# Minibinder substitutions at a helical surface of a hydrogenase maturation protease

The binder covered a largely helical surface of the hydrogenase maturation protease from Pirellulaceae, where leucine, valine and methionine side chains lay beside serine, histidine, arginine and lysine. All structures and effects on binding described here were judgments from computer modelling, not measurements.

Target sequence: MNNPTPHTCLIGLGSPHGDDQFGWAVVDRLATMELSHVTLTKSEHPVDILGVLDANERVIVVDAAEGLPPDEPIRKLQIANEIDIRFFHETPHRGTHDMGLESVFRLARSLKKPTDHVTLWVGNGEQFEPFSLMSATTQSNSVRCAELIASEVSDA

Starting minibinder, 63 residues: MIEIVYVRFRGKDFRVVLEYDEDDPMVVTPIRDPDTGKEMYLVRSDGKFYIYDDNKLYLVRRL

In silico complex, binder last:
């Protein structure tokens, strides 16, 4: 009896401000790889995660972070086991009325939505100037992050 | 702690009774749309109030 490949919903979070485009760049790279069991979405709003938690067997969230160690600029975290507020930094320009990622997961738990199937990938951002391009380092990291994610979802 | 909060959403006023510990980082209370009967939630988080409806979150002002 064959088990079907689990369907994955991946949300790349970001904004147009410098390295905060990391999650969007990961989505763009993944879109070139013909991953048939993966739905890819870009968003500026962490609350969009709430809409995909109940209907997907695996959820992947990709976001920029600040302050990652220089020798580990990409990190994979499980929401239930490894989420750490210290690795997540809001961008200066995402607006003050948006609920941040940590609060969105707290809300998900309060609403009794499942979170055990959520993996968070973060990539280090060096600069977040309004409407600027990503740094070369962060762009290179986005390609590497996409390759790691593609390997993981293909092996499932 | 018990707090009565009035908020306006989609042209309607809601009177919501919140019960919470002052140190709670987030309070989530069910409410219902009086026109449709649909369940929504008033969310208090980090000094702000929101309505959660149909997988969307709307910032609202306390009246």
């Amino acid at each position: 009896m064959n088990n079907p490949t689990p369907h994955t919903c991946l949300i790349g979070l970001g904004s147009p401000h410098g390295d905060d485009q990391f999650g969007w760049a990961v989505v763009d790279r993944l879109a070139t790889m013909e991953l048939s069991h993966v739905t890819l979405t870009k968003s500026e709003h962490p609350v969009d995660i709430l809409g995909v938690l109940d209907a997907n067997e695996r959820v992947i969230v990709v976001d920029a972070a600040e302050g990652l160690p220089p020798d580990e600029p990409i990190r994979k975290l499980q929401i239930a086991n490894e989420i750490d507020i210290r690795f997540f930094h809001e961008t200066p320009h995402r607006g003050t009325h948006d609920m941040g990622l940590e609060s969105v997961f707290r809300l998900a738990r309060s609403l009794k939505k499942p979170t055990d199937h959520v993996t968070l990938w973060v990539g280090n951002g060096e600069q977040f100037e309004p409407f600027s391009l990503m740094s070369a380092t962060t762009q290179s990291n986005s390609v590497r992050c996409a390759e790691l994610i593609a390997s993981e979802v293909s092996d499932a | 702690m018990i707090e009565i909060v009035y908020v306006r959403f989609r042209g309607k006023d809601f009177r919501v009774v919140l019960e919470y510990d002052e140190d709670d980082p987030m309070v989530v209370t069910p409410i219902r749309d009086p026109d449709t009967g649909k369940e929504m939630y008033l969310v208090r988080s980090d000094g702000k109030f929101y309505i959660y409806d149909d997988n969307k979150l709307y910032l609202v002002r306390r009246l």

The binder's strands placed Val28, Tyr41, Val43, Tyr50, Tyr52 and Leu57 against a nonpolar patch formed by target Val47, Leu50, Met99, Leu107 and Leu111. A binder loop carrying Pro25 and Met26 lay against target Arg106. Every substitution below was in the binder, and each mutant was made from and compared with the best design so far.

1. The combination of p.Pro25Leu, p.Leu57Lys and p.Leu59Gln was predicted to be strongly deleterious. Binder Leu57 had rested on target Val47, Met99 and Leu107, where a charged lysine would probably be costly to bury. The mutant could not be placed reliably, leaving its new contacts unknown.

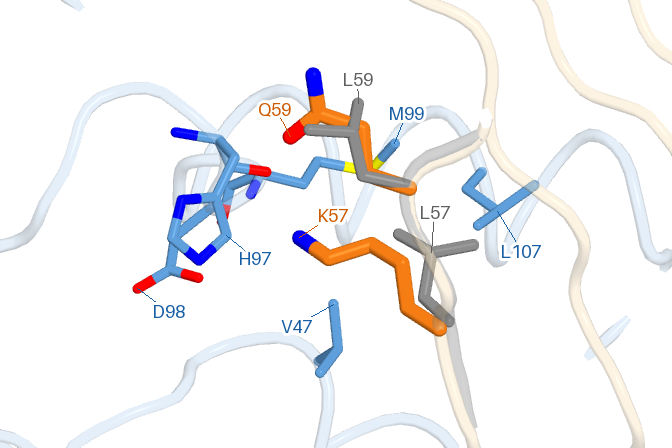
Substitutions p.Leu57Lys and p.Leu59Gln, overlaid on the earlier pose near target Val47, His97 and Met99, with old side chains gray, new ones orange and target residues blue. These views use one predicted model apiece and draw its polar contacts as dashes; the text counts only contacts that most of the models share.

2. With p.Asp46Asn, p.Lys48Arg and p.Leu57Phe, predicted binding was much weaker, and no dependable pose emerged. Phenylalanine kept binder position 57 nonpolar but may have been too bulky. The hydrogen bond from binder Lys48 to the backbone of target Thr96 was also at risk.

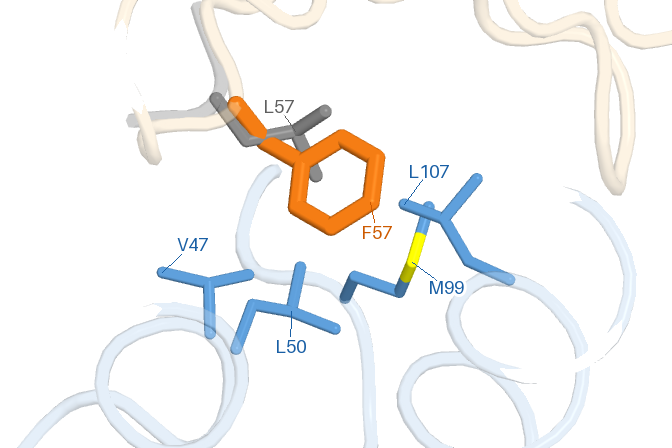
Substitution p.Leu57Phe, overlaid on the earlier pose near target Val47, Leu50, Met99 and Leu107.

3. Together, p.Ser45Glu, p.Tyr50Trp and p.Tyr52Leu were predicted to be beneficial. Binder Ser45 had only grazed target Met99 and Ser103, whereas the longer, acidic Glu45 hydrogen-bonded to Ser103 and formed a salt bridge with target Arg106. Binder Trp50 stayed on target Met99, while binder Leu52 kept target Leu50 and Leu111 but left Lys113. Binder Asn55 also gained contact with target Leu50. The new polar bonds were a plausible cause, though no substitution was tested alone. This mutant became the best design so far.

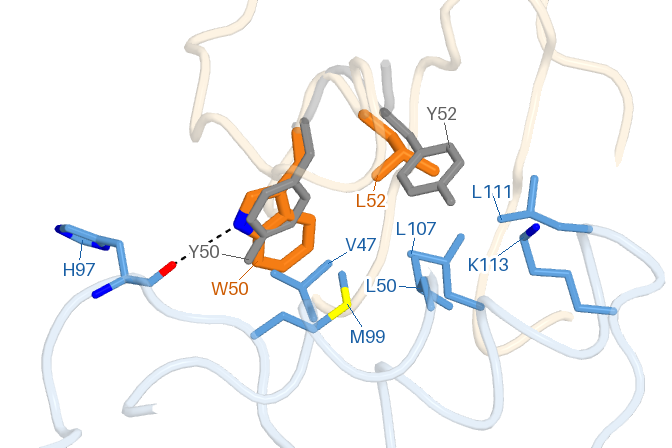
Substitutions p.Tyr52Leu and p.Tyr50Trp near target Leu50, His97, Met99 and Leu111.

4. Predicted binding fell sharply with p.Pro25Ile, p.Asn55Pro, p.Leu57Arg and p.Leu59Val. The binder's placement was uncertain. Arginine may have brought charge into the nonpolar site around target Val47 and Leu107, and proline may have strained the binder loop beside target Leu50 and Gly51.

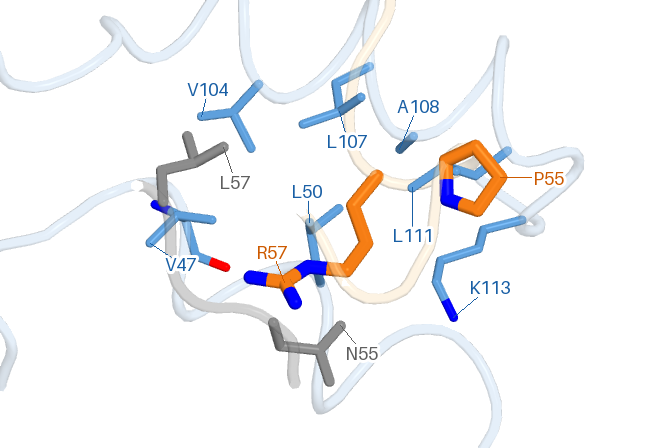
Substitutions p.Leu57Arg and p.Asn55Pro, overlaid on the earlier pose near target Val47, Leu50 and Leu107.

5. The mutant carrying p.Val43Phe, p.Asn55Met, p.Leu57Gly and p.Leu59Tyr had far weaker predicted binding and no trustworthy pose. Glycine, generally a poor strand former, removed the side chain that had covered target Val47, Met99 and Leu107. Phenylalanine at binder position 43 may also have crowded target Leu107.

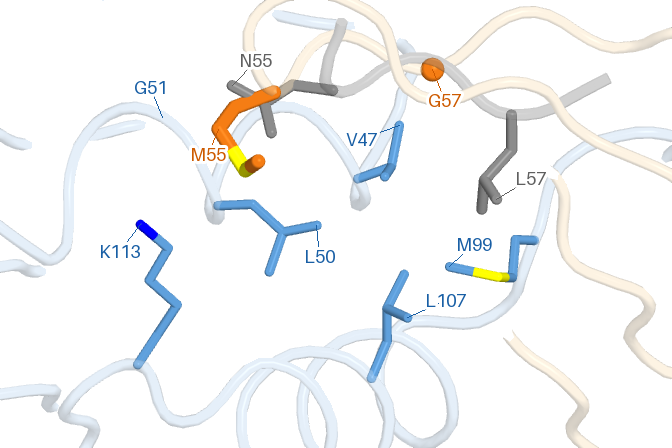
Substitutions p.Asn55Met and p.Leu57Gly near target Val47, Leu50, Gly51 and Met99.

6. Combining p.Tyr41Phe, p.Val43Asn, p.Leu52Phe and p.Leu59Phe was predicted to be highly deleterious. The complex was too uncertain to show why. Polar asparagine may have suited target Leu107 poorly, or a rigid ring at binder position 52 may have fitted less well against target Leu50 and Leu111.

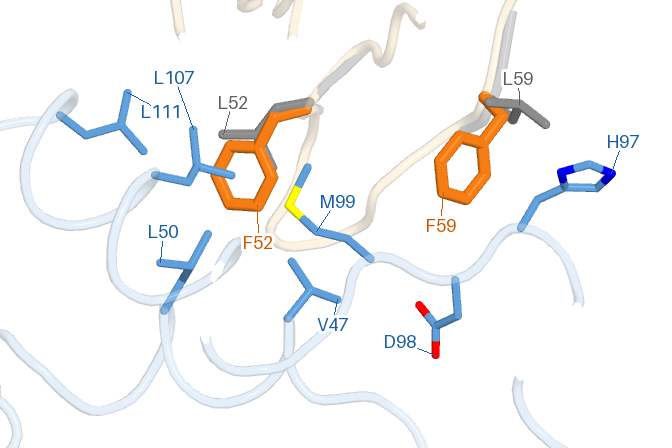
Substitutions p.Leu52Phe and p.Leu59Phe, overlaid on the earlier pose near target Leu50, His97 and Leu111.

7. After p.Pro25Ser, p.Val28Ala and p.Glu45Leu, predicted binding was much weaker. Binder Leu45 could not make glutamate's bonds to target Ser103 and Arg106, and binder Ser25 only brushed that arginine. Binder Ala28 touched target Leu111 instead of Leu107 and Ser110. The hold on this target helix appeared to have loosened.

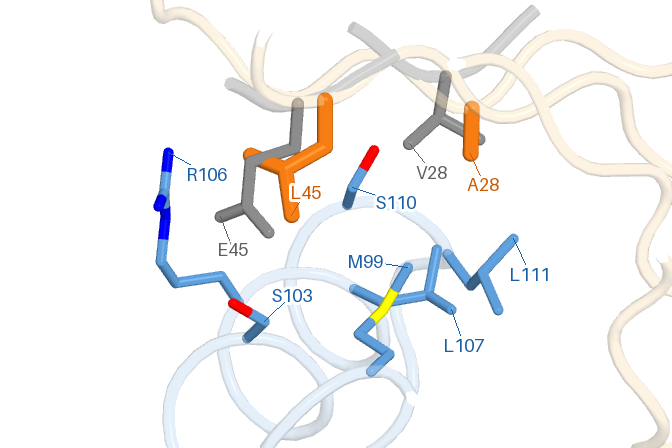
Substitutions p.Val28Ala and p.Glu45Leu near target Ser103, Arg106, Leu107 and Leu111.

8. The set p.Met26Val, p.Val43Phe and p.Glu45Asp was predicted to be strongly deleterious and gave no reliable complex. Binder Met26 had stretched across target Met99, Ser103, Arg106 and Leu107, a span probably beyond a short, branched valine. Aspartate kept the charge at binder position 45 but shortened its reach.

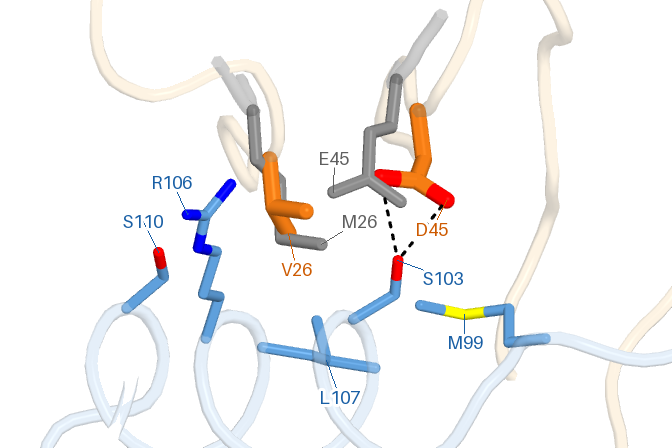
Substitutions p.Met26Val and p.Glu45Asp near target Met99, Ser103, Arg106 and Leu107.

9. Substitutions p.Tyr41Asn, p.Val43Ala, p.Asn55Ser and p.Leu59Ile greatly weakened predicted binding. Binder Ala43 scarcely reached target Leu107, and binder Ser55 lost close contact with target Leu50 and Gly51. Binder positions 41 and 59 kept their partners, and binder Val28 gained target Leu111, but this apparently did not offset the thinner packing.

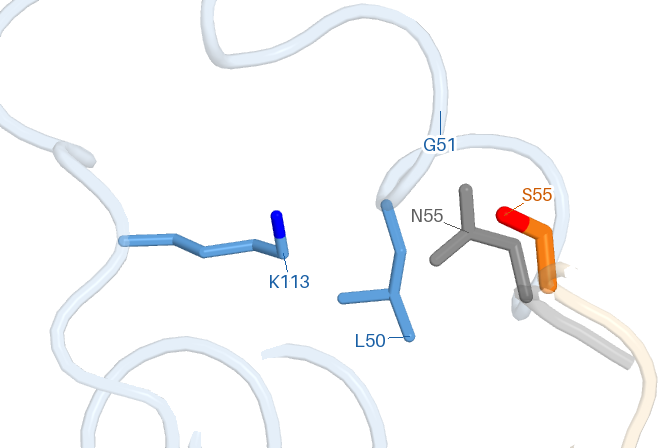
Substitution p.Asn55Ser near target Leu50, Gly51 and Lys113.

10. With p.Pro25Glu, p.Asn55Asp and p.Leu57Met, predicted binding was far weaker. The contacts did not explain this: each position kept its partners, and binder Glu25 added a salt bridge to target Arg106. Replacing proline and leucine with more flexible residues may have carried a cost.

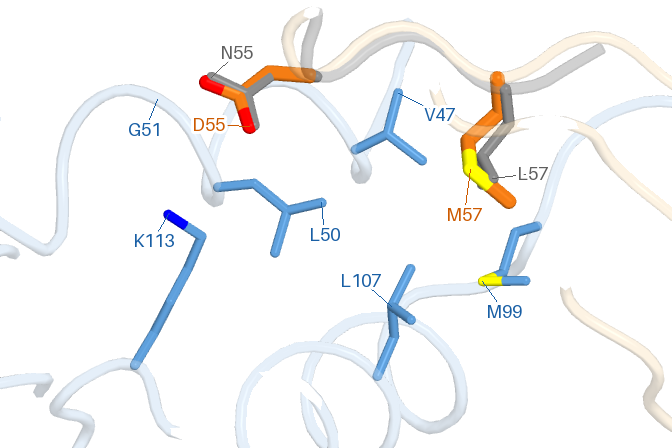
Substitutions p.Leu57Met and p.Asn55Asp near target Val47, Leu50, Gly51 and Met99.

11. The combination of p.Asp21Glu, p.Arg44Glu, p.Asp53Leu and p.Leu59Arg was predicted to be beneficial. Binder positions 21, 44 and 53 had no lasting contact with the target before or after, and binder Arg59 gave up leucine's contact with target His97. These contacts did not account for the gain, which may have been indirect. All four substitutions were carried forward in the new best design so far.

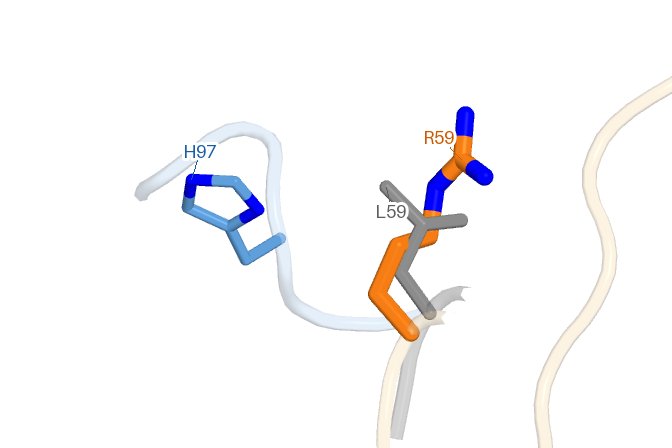
Substitution p.Leu59Arg with target His97.

12. Predicted binding dropped steeply with p.Val43Leu, p.Glu45Ala, p.Trp50Phe and p.Leu52Ile, and the pose was unresolved. In the best design so far, binder Trp50 hydrogen-bonded to the backbone of target His97 as well as lying on target Met99. Phenylalanine lacked tryptophan's ring NH donor, and alanine lacked the carboxylate that had engaged target Ser103 and Arg106. Either loss could have contributed.

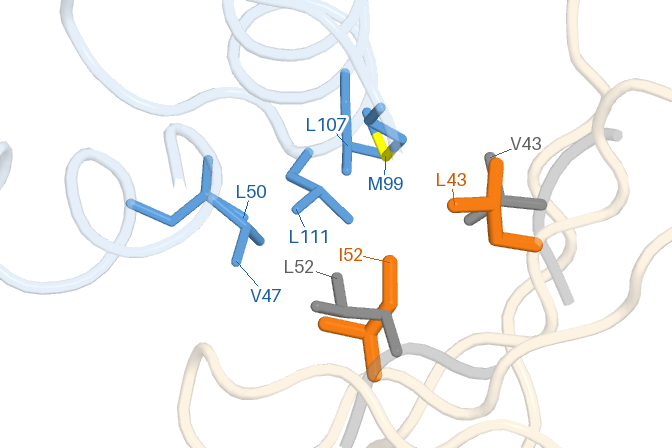
Substitutions p.Leu52Ile and p.Val43Leu near target Leu50, Leu107 and Leu111.

13. Together, p.Pro25Leu, p.Tyr41Asn, p.Glu45Lys and p.Arg59Glu were predicted to be highly deleterious. Binder Lys45 still touched target Ser103, but the hydrogen bond and salt bridge were gone, and its charge probably repelled target Arg106. Binder Leu25, Asn41 and Glu59 only skimmed target Arg106, Leu111 and His97, respectively.

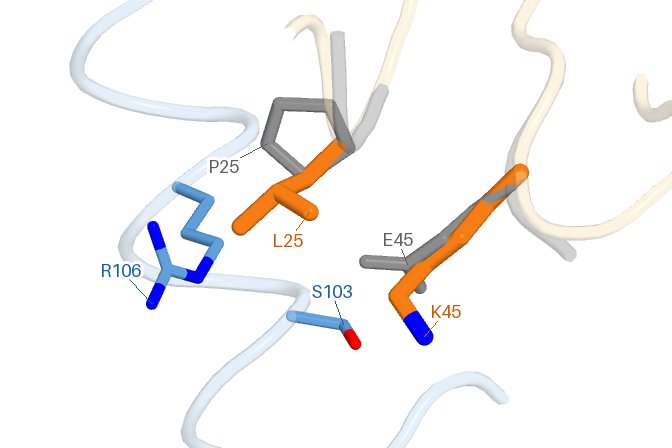
Substitutions p.Glu45Lys and p.Pro25Leu near target Ser103 and Arg106.

14. The mutant with p.Pro25Tyr, p.Glu45Ala and p.Leu57Ala had much weaker predicted binding. Binder Ala45 lost its hold on the target, and binder Ala57 kept target Val47 but no longer covered Met99. A new hydrogen bond from binder Tyr25 to target Ser103 and new contact between binder Val43 and target Met99 apparently could not compensate.

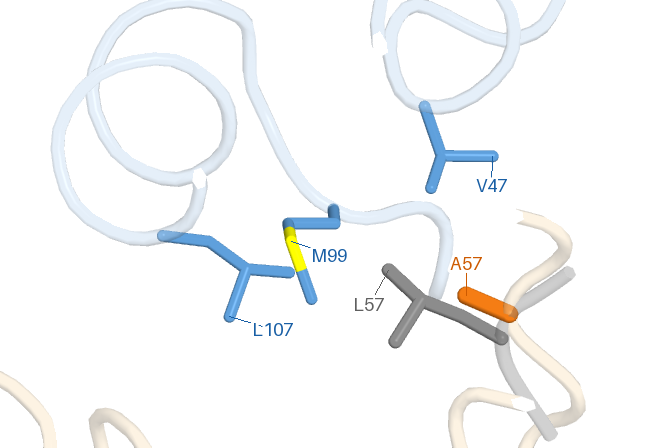
Substitution p.Leu57Ala near target Val47, Met99 and Leu107.

15. Introducing p.Tyr41Trp, p.Glu45Asp and p.Asn55Asp was predicted to be deleterious, though less severely than the preceding mutant. Binder Trp41 stayed on target Leu111, and binder Asp55 gained contact with target Gly51 and a salt bridge to target Lys113. Binder Asp45 kept the hydrogen bond to target Ser103 but lost the bridge to Arg106, suggesting that glutamate's length mattered along with its charge.

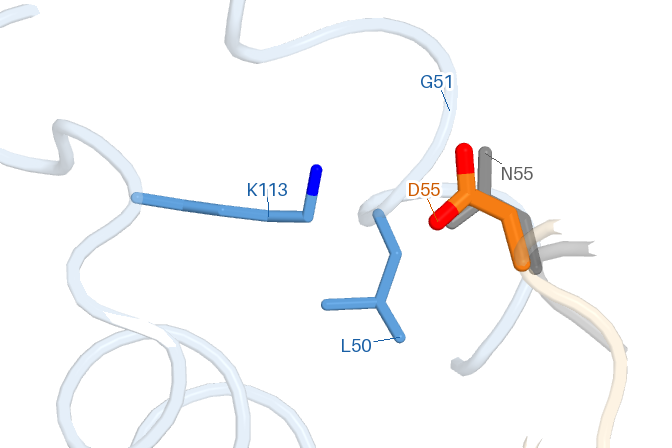
Substitution p.Asn55Asp near target Leu50, Gly51 and Lys113.

16. After p.Pro25Asp, p.Met26Glu, p.Lys48Arg and p.Leu52Tyr, predicted binding was far weaker. Binder Asp25 formed a salt bridge with target Arg106, and binder Glu26 hydrogen-bonded to the backbone of target Leu107. However, methionine's contacts with target Met99 and Ser103 disappeared, and binder Asn55 left target Leu50. The lost packing may have outweighed the added polar bonds.

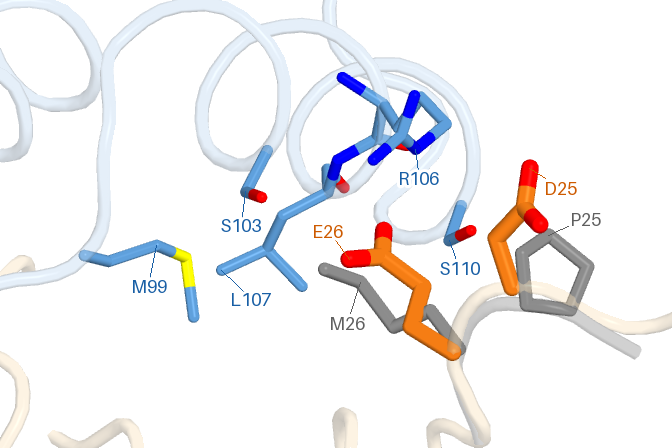
Substitutions p.Met26Glu and p.Pro25Asp near target Met99, Ser103, Arg106 and Leu107.

17. The set p.Met26Trp, p.Glu45Lys, p.Asn55Ile and p.Arg59Met was predicted to be strongly deleterious, with no credible placement of the binder. Tryptophan may have been too bulky for methionine's site along the target helix, and lysine again reversed the charge that had paired with target Arg106.

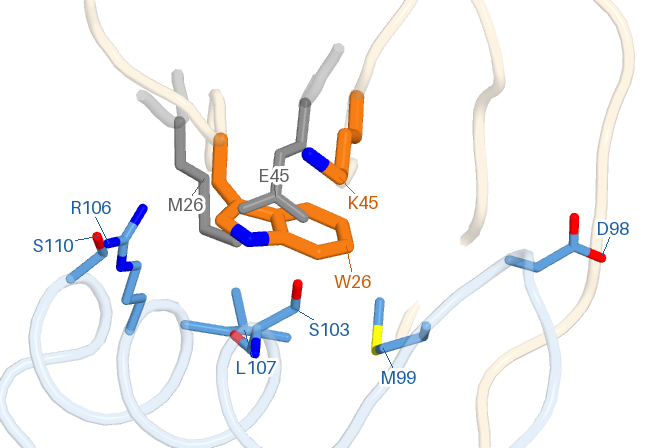
Substitutions p.Met26Trp and p.Glu45Lys near target Met99, Ser103, Arg106 and Leu107.

18. With p.Met26Glu, p.Glu45Val and p.Arg59Leu, predicted binding was much weaker. New contacts could not be assigned, but the chemistry suggested a mismatch. A charge replaced the nonpolar side chain over target Met99 and Leu107, while a nonpolar side chain replaced the acid facing target Ser103 and Arg106.

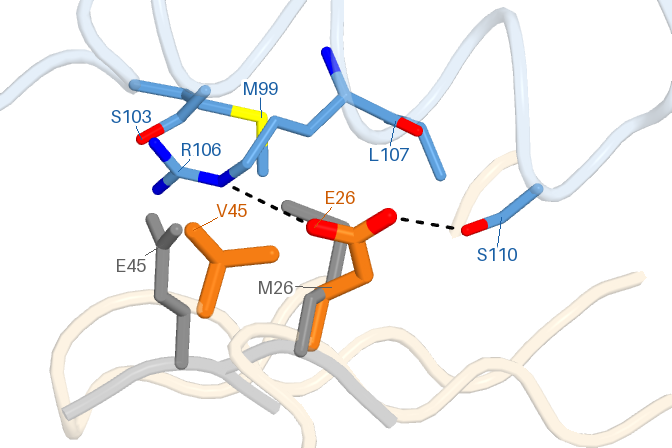
Substitutions p.Met26Glu and p.Glu45Val near target Met99, Ser103, Arg106 and Leu107.

The best design overall was mutant 11, whose interface was modelled with confidence and whose predicted binding was much stronger than that of the starting design. It carried p.Ser45Glu, p.Tyr50Trp and p.Tyr52Leu from mutant 3, plus p.Asp21Glu, p.Arg44Glu, p.Asp53Leu and p.Leu59Arg.

Final sequence: MIEIVYVRFRGKDFRVVLEYEEDDPMVVTPIRDPDTGKEMYLVEEDGKFWILLDNKLYRVRRL

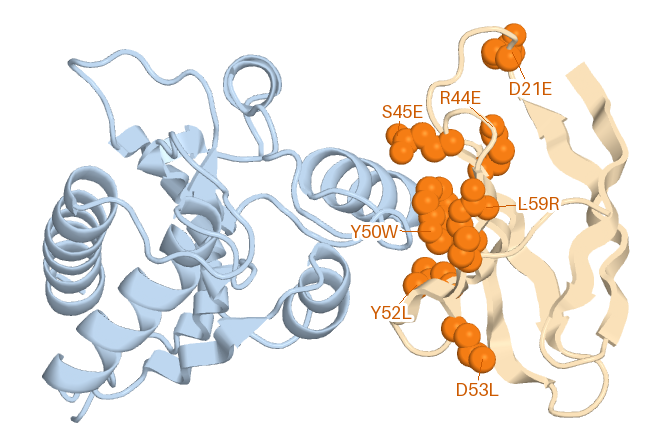
The whole final complex, with the target pale blue, the binder pale orange and side chains that differ from the start as orange spheres.

Because substitutions always came in groups, the preferences at individual positions remained inferences. The predictions favored a close-fitting nonpolar core: binder Met26 across target Met99 and Leu107, binder Val28 and Val43 on target Leu107, binder Leu57 on target Val47 and Met99, and binder Tyr41 and Leu52 on target Leu111. Beside this core, they favored a long acidic side chain, binder Glu45, reaching target Ser103 and Arg106, and an aromatic donor, binder Trp50, covering target Met99 and bonding to the His97 backbone. Binder loop residues Pro25 and Asn55 completed the interface at target Arg106 and Leu50, while direct contact from binder position 59 appeared dispensable.

The predictions disfavored every mutant that shortened binder Glu45 or removed or reversed its charge, and every mutant that replaced binder Met26, Val43 or Leu57, whether the change was in size, shape or polarity. Extra salt bridges from binder positions 25 and 55 did not rescue the mutants that carried them.